User: The target is a biotin-requiring enzyme from Bacteroidia, possibly a single domain of it: MKMMVQNGKINKTVKVIEKEGDIFKVSINNKVYELDVVKAAEGVYSILYKGRSIGMEMIESGEAGNYKVNTLHNYFELKVIPAILSSTNGNAKKLKNLLVKAPMSGKIVKLKVKKGDTVEAGTPLIVLSAMKMENEITSEIAGTVEKIDVSEESLVKEGQSLIHIKSN

The starting design is a 76-residue minibinder: NPPFLLKPGSPSPLKETEPTDDPNLVDIHAGFRSNPGLSIYRFDRRTRTFTLLSGEPPKDPRELDVFRENMRRRFQ

Predicted starting complex, target first:
């Protein structure tokens, strides 16, 4: 599951990689965190990370996806947007290439697009097999597939160029 | 404006923990609803006991009970 979390003008891309019981493995701007998250009461949560426990209140406020989060020392107003909806950024005439890179080393199992295809944010592009898991790599923008640097069965390294997308 | 978003329901305090040099001791900074300032408790994981290091206990004793139960559960 992938989403954008906004705090004013600051945007974070959040991906839930795995959940097992109370343990969440998440990616925040491509950095992986393992969090123990417990709901202590309605609207009250506790997060344990690297031996530190942080309590918080979180309520939905106003429109769906808008949250107020209060901790001992900080207060946040957040907007949570599914990654698909974030593709409409208003830069329709700006021509900008996006380079899609491998998030980890692995093997290309499936190419779901070809050169010339039109994609939207969230459109699946590639299935990458790493460490006995398949990872679906999606487009972050709406655009046209300009170039594909890999083929099925290719071995790739973390950070290796995969697909070039020309923004709409 | 009060420091808490949730008014009705459980008297659950806001808290953050800090490690100490001893892995069996953790310091807990607590904001109780009934108190104006912060309190700091030291929790001993071996004995499961709390020692007040700074500030005051909560004026509402239910807050202390909830605090102790929640912290014991998190640091089993």
């Amino acid at each position: 599951m992938k989403m954008m979390v906004q705090n004013g003008k600051i945007n974070k891309t959040v991906k839930v990689i795995e959940k097992e019981g109370d343990i969440f493995k998440v990616s925040i701007n491509n950095k992986v965190y393992e969090l123990d998250v417990v709901k202590a009461a309605e609207g009250v949560y506790s997060i344990l990370y690297k031996g530190r426990s942080i309590g918080m209140e979180m309520i939905e406020s106003g429109e769906a996806g808008n949250y107020k989060v209060n901790t001992l020392h900080n207060y946040f107003e957040l907007k949570v947007i599914p990654a698909i909806l974030s593709s409409t950024n208003g830069n329709a005439k700006k021509l900008k290439n996006l380079l899609v890179k491998a998030p980890m080393s692995g093997k290309i199992v499936k190419l779901k697009v070809k050169k010339g295809d039109t994609v939207e944010a969230g459109t699946p592009l590639i299935v990458l097999s790493a460490m006995k898991m398949e990872n679906e790599i999606t487009s972050e923008i709406a655009g046209t597939v300009e170039k594909i640097d890999v083929s099925e069965e290719s071995l790739v390294k973390e950070g290796q160029s995969l697909i070039h997308i020309k923004s709409n | 404006n009060p420091p808490f978003l949730l008014k009705p329901g459980s008297p659950s305090p806001l808290k953050e923990t800090e490690p100490t040099d001893d892995p069996n001791l953790v310091d807990i900074h607590a904001g109780f609803r009934s108190n104006p300032g912060l309190s700091i408790y030291r929790f001993d994981r071996r004995t499961r006991t709390f020692t007040l290091l700074s500030g005051e206990p909560p004026k509402d004793p239910r807050e202390l009970d909830v605090f102790r139960e929640n912290m014991r559960r998190r640091f089993q």

How does it sit on the target?

Expert: Its first strand pairs with a target strand, binder Lys15 and Thr17 making backbone hydrogen bonds to target Gly55 and Ser53. The binder's N-terminal loop lies across target Glu57 and Asn70, while its helix offers Arg74 to target Asp36. All structures and binding effects here are predictions and may be mistaken.

User: Each trial is compared with the best design so far, the parent sequence. What does S10T/L14V do?

Expert: It underperforms in silico. Binder loop residue Ser10 has no lasting contact, while strand residue Leu14 rests against target Met56, Asn70, Thr71 and Leu72. Valine has less reach, but the variant cannot be placed reliably, so the cause is unclear.

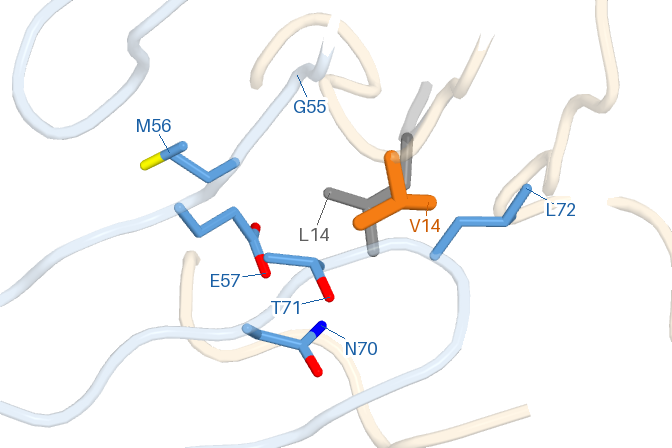
L14V beside target Met56, Asn70, Thr71 and Leu72, with the old side chain gray, the new one orange and target residues blue. Here and below, any dashes link polar atoms that lie close in one sampled model; the text goes by what most predictions agree on, which may be fewer bonds.

User: And F4W/L14E?

Expert: This pair underperforms badly in silico, with no dependable pose. Tryptophan enlarges the binder loop residue lying against target Glu57. Glutamate puts a charge where leucine meets target Met56 and Leu72, which is plausibly costly.

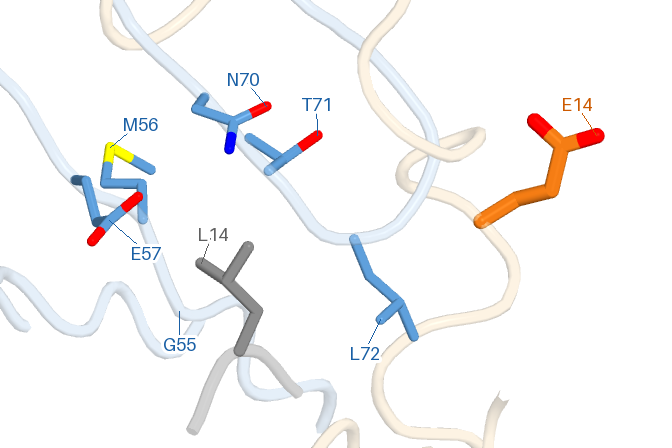
L14E, overlaid on the parent's pose, near target Met56 and Leu72.

User: What about L14V/E18F?

Expert: In silico, it falls far behind. Besides shortening binder Leu14, it removes the charge of strand residue Glu18, which only grazes target Arg52. The modelled complex is too uncertain to separate these effects.

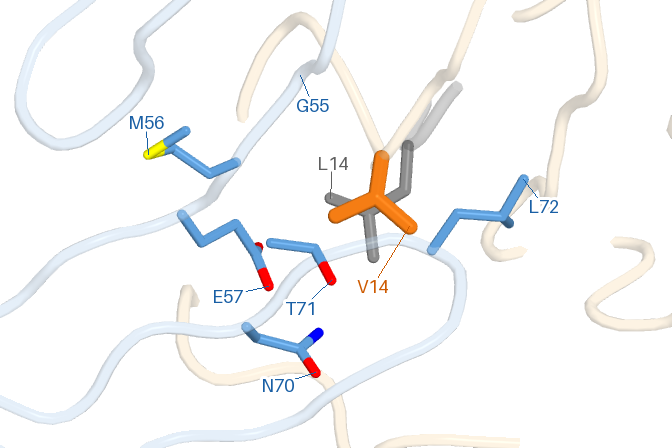
L14V among target Met56, Thr71 and Leu72.

User: How does L5N/T17Y fare?

Expert: It underperforms by a wide computed margin and has no clear placement. Binder Leu5 nestles among target Glu57, Ile59, Lys68, Val69 and Asn70, a site that polar asparagine may suit poorly. Tyrosine might also crowd the strand pairing at target Ser53.

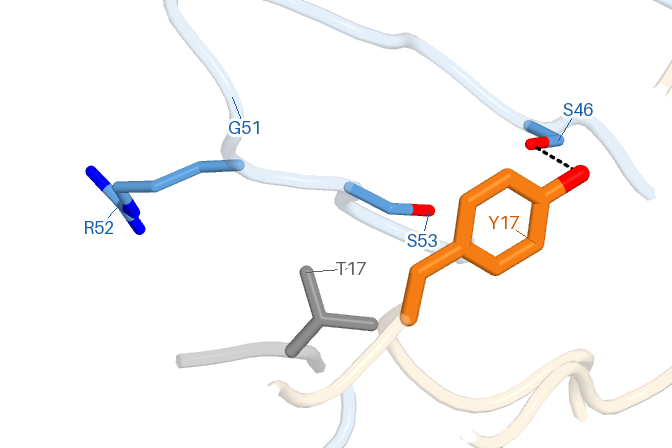
T17Y near target Gly51, Arg52 and Ser53.

User: What happens with E16F/G31Q?

Expert: The variant greatly underperforms in silico. Binder Glu16 leans on target Ile54 and Leu72, and Gly31, in the binder's second strand, skims that same leucine. Both mutations add bulk there, though crowding is only a guess without a reliable pose.

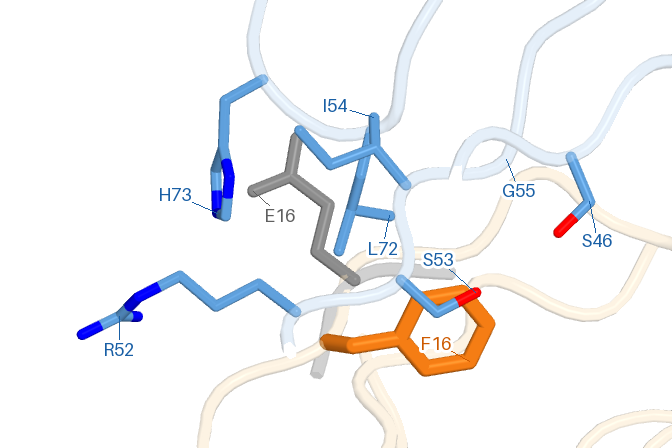
E16F, overlaid on the parent's pose, near target Ile54 and Leu72.

User: And F4V/E16Q?

Expert: It underperforms the parent sequence in silico. Binder position 4 trades packing against target Glu57 for a backbone hydrogen bond to target Asn70, and Gln16 merely brushes target Ile54 and Leu72. The lost packing may outweigh a new salt bridge between binder Glu18 and target Arg52.

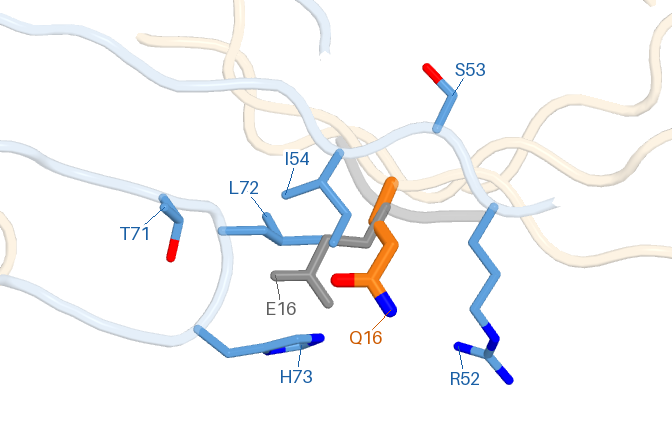
E16Q beside target Ile54, Leu72 and His73.

User: What does T17I/E18M give?

Expert: A large predicted drop, with no settled pose. Isoleucine lacks the hydroxyl through which binder Thr17 bonds to the backbone of target Ser53, and methionine removes a negative charge near target Arg52. Either could matter.

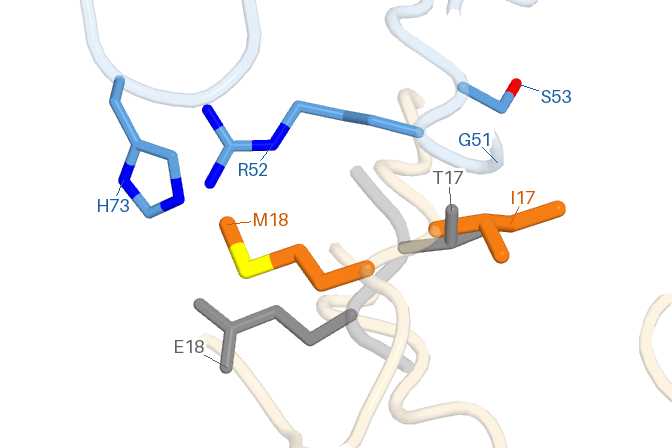
T17I/E18M near target Arg52 and Ser53.

User: How about E16F/T17K?

Expert: It heavily underperforms in silico. A ring replaces the binder glutamate lying on target Ile54 and Leu72, while lysine replaces the threonine bonded to target Ser53. Strand pairing may suffer, but no trustworthy structure shows how.

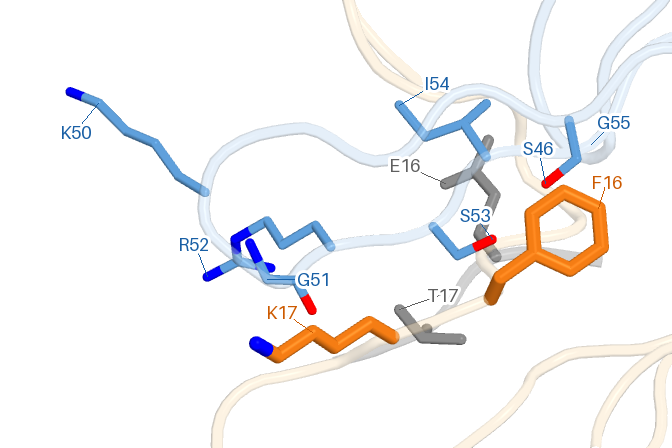
E16F/T17K, overlaid on the parent's pose, along target Arg52, Ser53 and Ile54.

User: And T17I/R33E?

Expert: This trial also lands far below the parent sequence in silico, its pose unresolved. The threonine hydroxyl goes again, and binder loop residue Arg33, which forms a salt bridge with target Glu57, takes on a potentially repulsive charge.

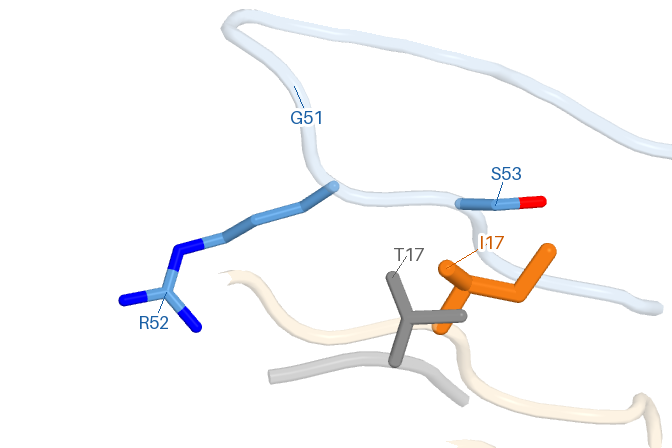
T17I, overlaid on the parent's pose, near target Gly51, Arg52 and Ser53.

User: What does P13F/K15Y do?

Expert: It outperforms in silico and becomes the parent sequence. Binder Tyr15 keeps lysine's backbone pairing with target Gly55, lays its ring along target Ser53, Ile54 and Gly55, and hydrogen-bonds to target Ser46 and Ser53. Glycine and serines plausibly leave room for a ring while offering partners for its hydroxyl. Binder position 13 has no stable contact before or after, though a contribution cannot be excluded. Target Glu57 loses its salt bridge to binder Arg33 and gains a hydrogen bond from binder Ser12.

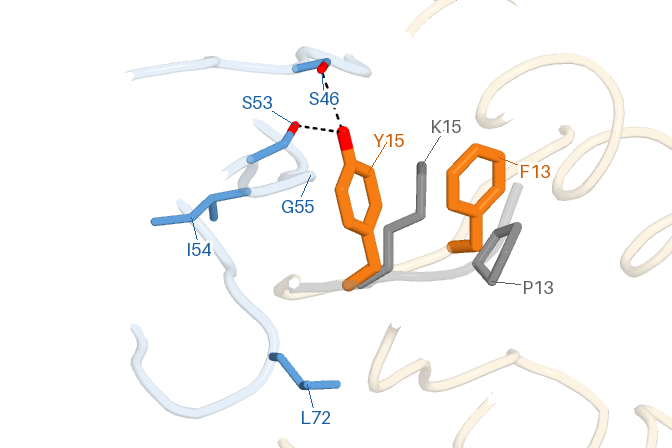
P13F/K15Y with target Ser46, Ser53, Ile54 and Gly55.

User: What about N1Q/R74K?

Expert: It roughly ties in silico, so the parent sequence stays. Binder position 1 hardly reaches target Leu72 either way. Lys74 gives up arginine's contacts with target Asp36 and Val38 but bonds to target Ser46 and Ser53, suggesting that salt bridge is dispensable.

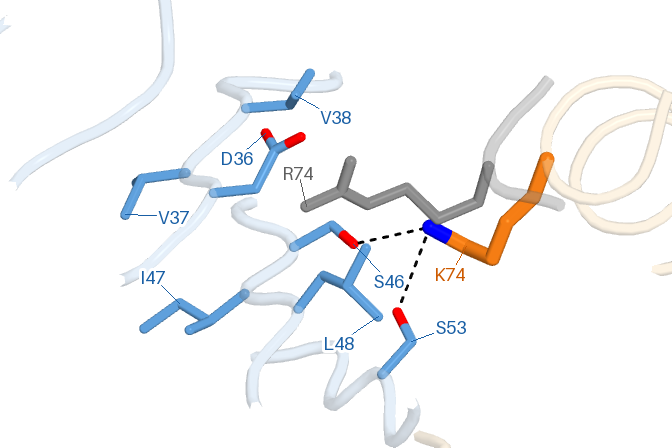
R74K near target Asp36, Val38, Ser46 and Ser53.

User: And L6H/R74K?

Expert: Again the computed result is about level, and neither mutation is kept. In the binder loop, His6 retains leucine's contact with target Gly43 and backbone bond to target Glu57, adding a hydrogen bond to that glutamate and packing against target Ile59. Lys74 behaves as before. The new contacts bring no evident net benefit.

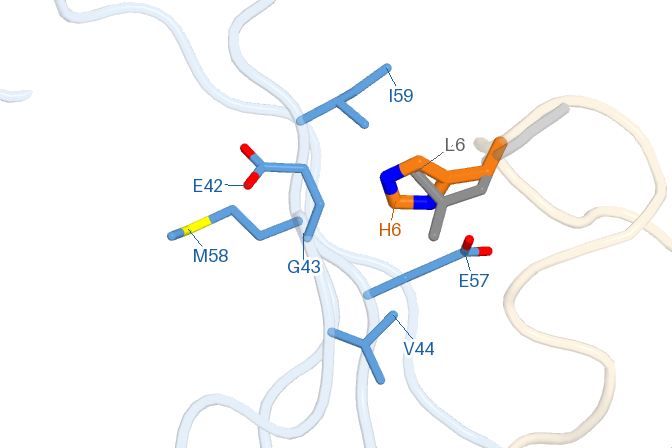
L6H beside target Gly43, Glu57 and Ile59.

User: How does L5N/T17R fare?

Expert: It underperforms severely in silico. Binder Asn5 holds none of leucine's contacts, and its neighbours Pro3 and Leu6 lose their backbone bonds to the target, suggesting that Leu5 anchors the loop. Binder Arg17 keeps the strand pairing, but its side chain bonds to the backbone of target Gly51 instead of Ser53. New hydrogen bonds from binder Asn1 apparently fail to compensate.

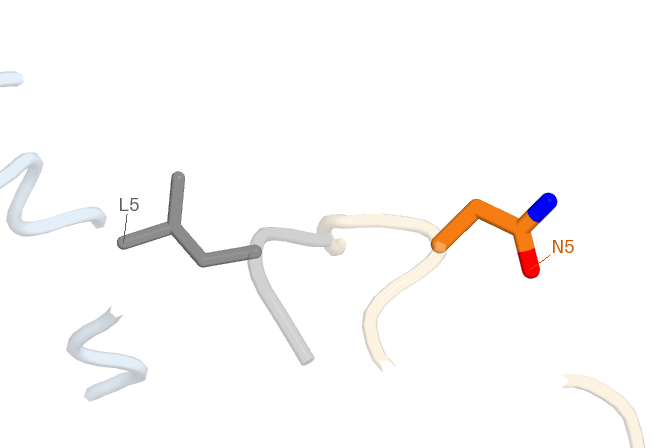
L5N, with the old binder overlaid on the new pose and no target residue near enough to draw.

User: What happens with Y15T/R74H?

Expert: The pair outperforms in silico and is carried forward. Binder Thr15 loses tyrosine's packing and serine bonds, but keeps the pairing with target Gly55 and adds a side-chain bond to its backbone. His74 drops arginine's salt bridge to target Asp36, fitting against target Val38, Ser46, Ile47 and Leu48 and bonding to Ser53. A compact polar ring may suit that partly hydrophobic patch. Binder Phe13 now touches target Val44.

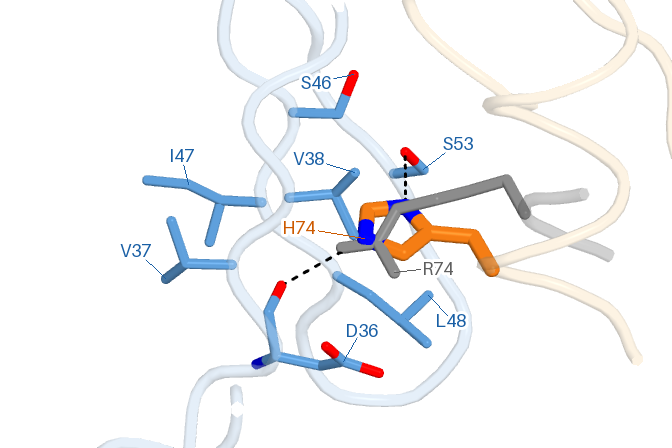
R74H among target Val38, Ser46, Leu48 and Ser53.

User: And L14V/T15Y?

Expert: In silico it outperforms the parent sequence and replaces it. Binder Val14 keeps target Met56, Thr71 and Leu72 while releasing Glu57 and Asn70. Tyr15 regains its packing and its bonds to target Ser46 and Ser53, now alongside binder His74. Since L14V appears in earlier losing pairs, tyrosine may drive the gain, but neither mutation is tested alone.

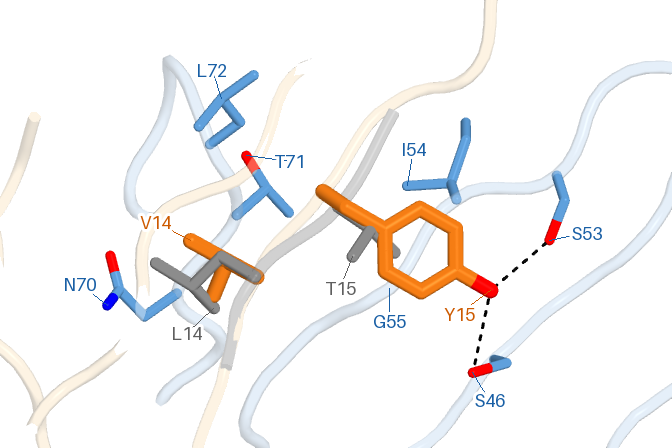
L14V/T15Y with target Ser46, Ser53, Gly55 and Leu72.

User: What does P2V/H29V give?

Expert: Essentially no change in silico, so the parent sequence stands. Binder Val2 loses proline's contact with target Asn70, while Val29, on the second strand, settles against target Leu72, which histidine only grazes. These may offset each other.

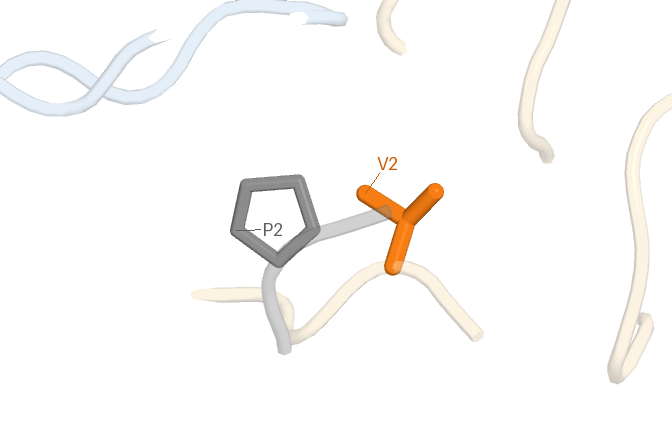
P2V, with the old binder overlaid on the new pose and no target residue within drawing range.

User: Which design is best overall?

Expert: The one carrying P13F/L14V/K15Y/R74H, which far outperforms the start in silico and has a confidently predicted interface: NPPFLLKPGSPSFVYETEPTDDPNLVDIHAGFRSNPGLSIYRFDRRTRTFTLLSGEPPKDPRELDVFRENMRRHFQ

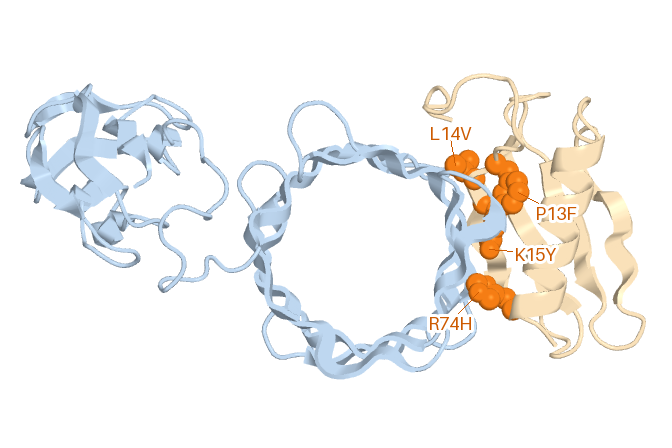
The final complex, with the target pale blue, the binder pale orange and the P13F/L14V/K15Y/R74H side chains as orange spheres.

User: What does this target want from a binder?

Expert: The predictions favor a strand paired with target Ser53 and Gly55, flanked by a loop and a helix. Mutations come in pairs here, so individual preferences are inferred.

On the binder strand, they favor a hydrophobic residue at 14 facing target Met56 and Leu72, tyrosine at 15 reaching target Ser46 and Ser53, and threonine at 17. In the loop, Leu5 appears to secure the backbone bonds to target Glu57 and Asn70. On the helix, histidine at 74 suits target Val38 and Leu48, while binder Arg73 forms salt bridges with target Asp22 and Asp36.

The predictions argue against asparagine at binder position 5, a negative charge at 14, phenylalanine at 16, and replacing Thr17 with a larger side chain.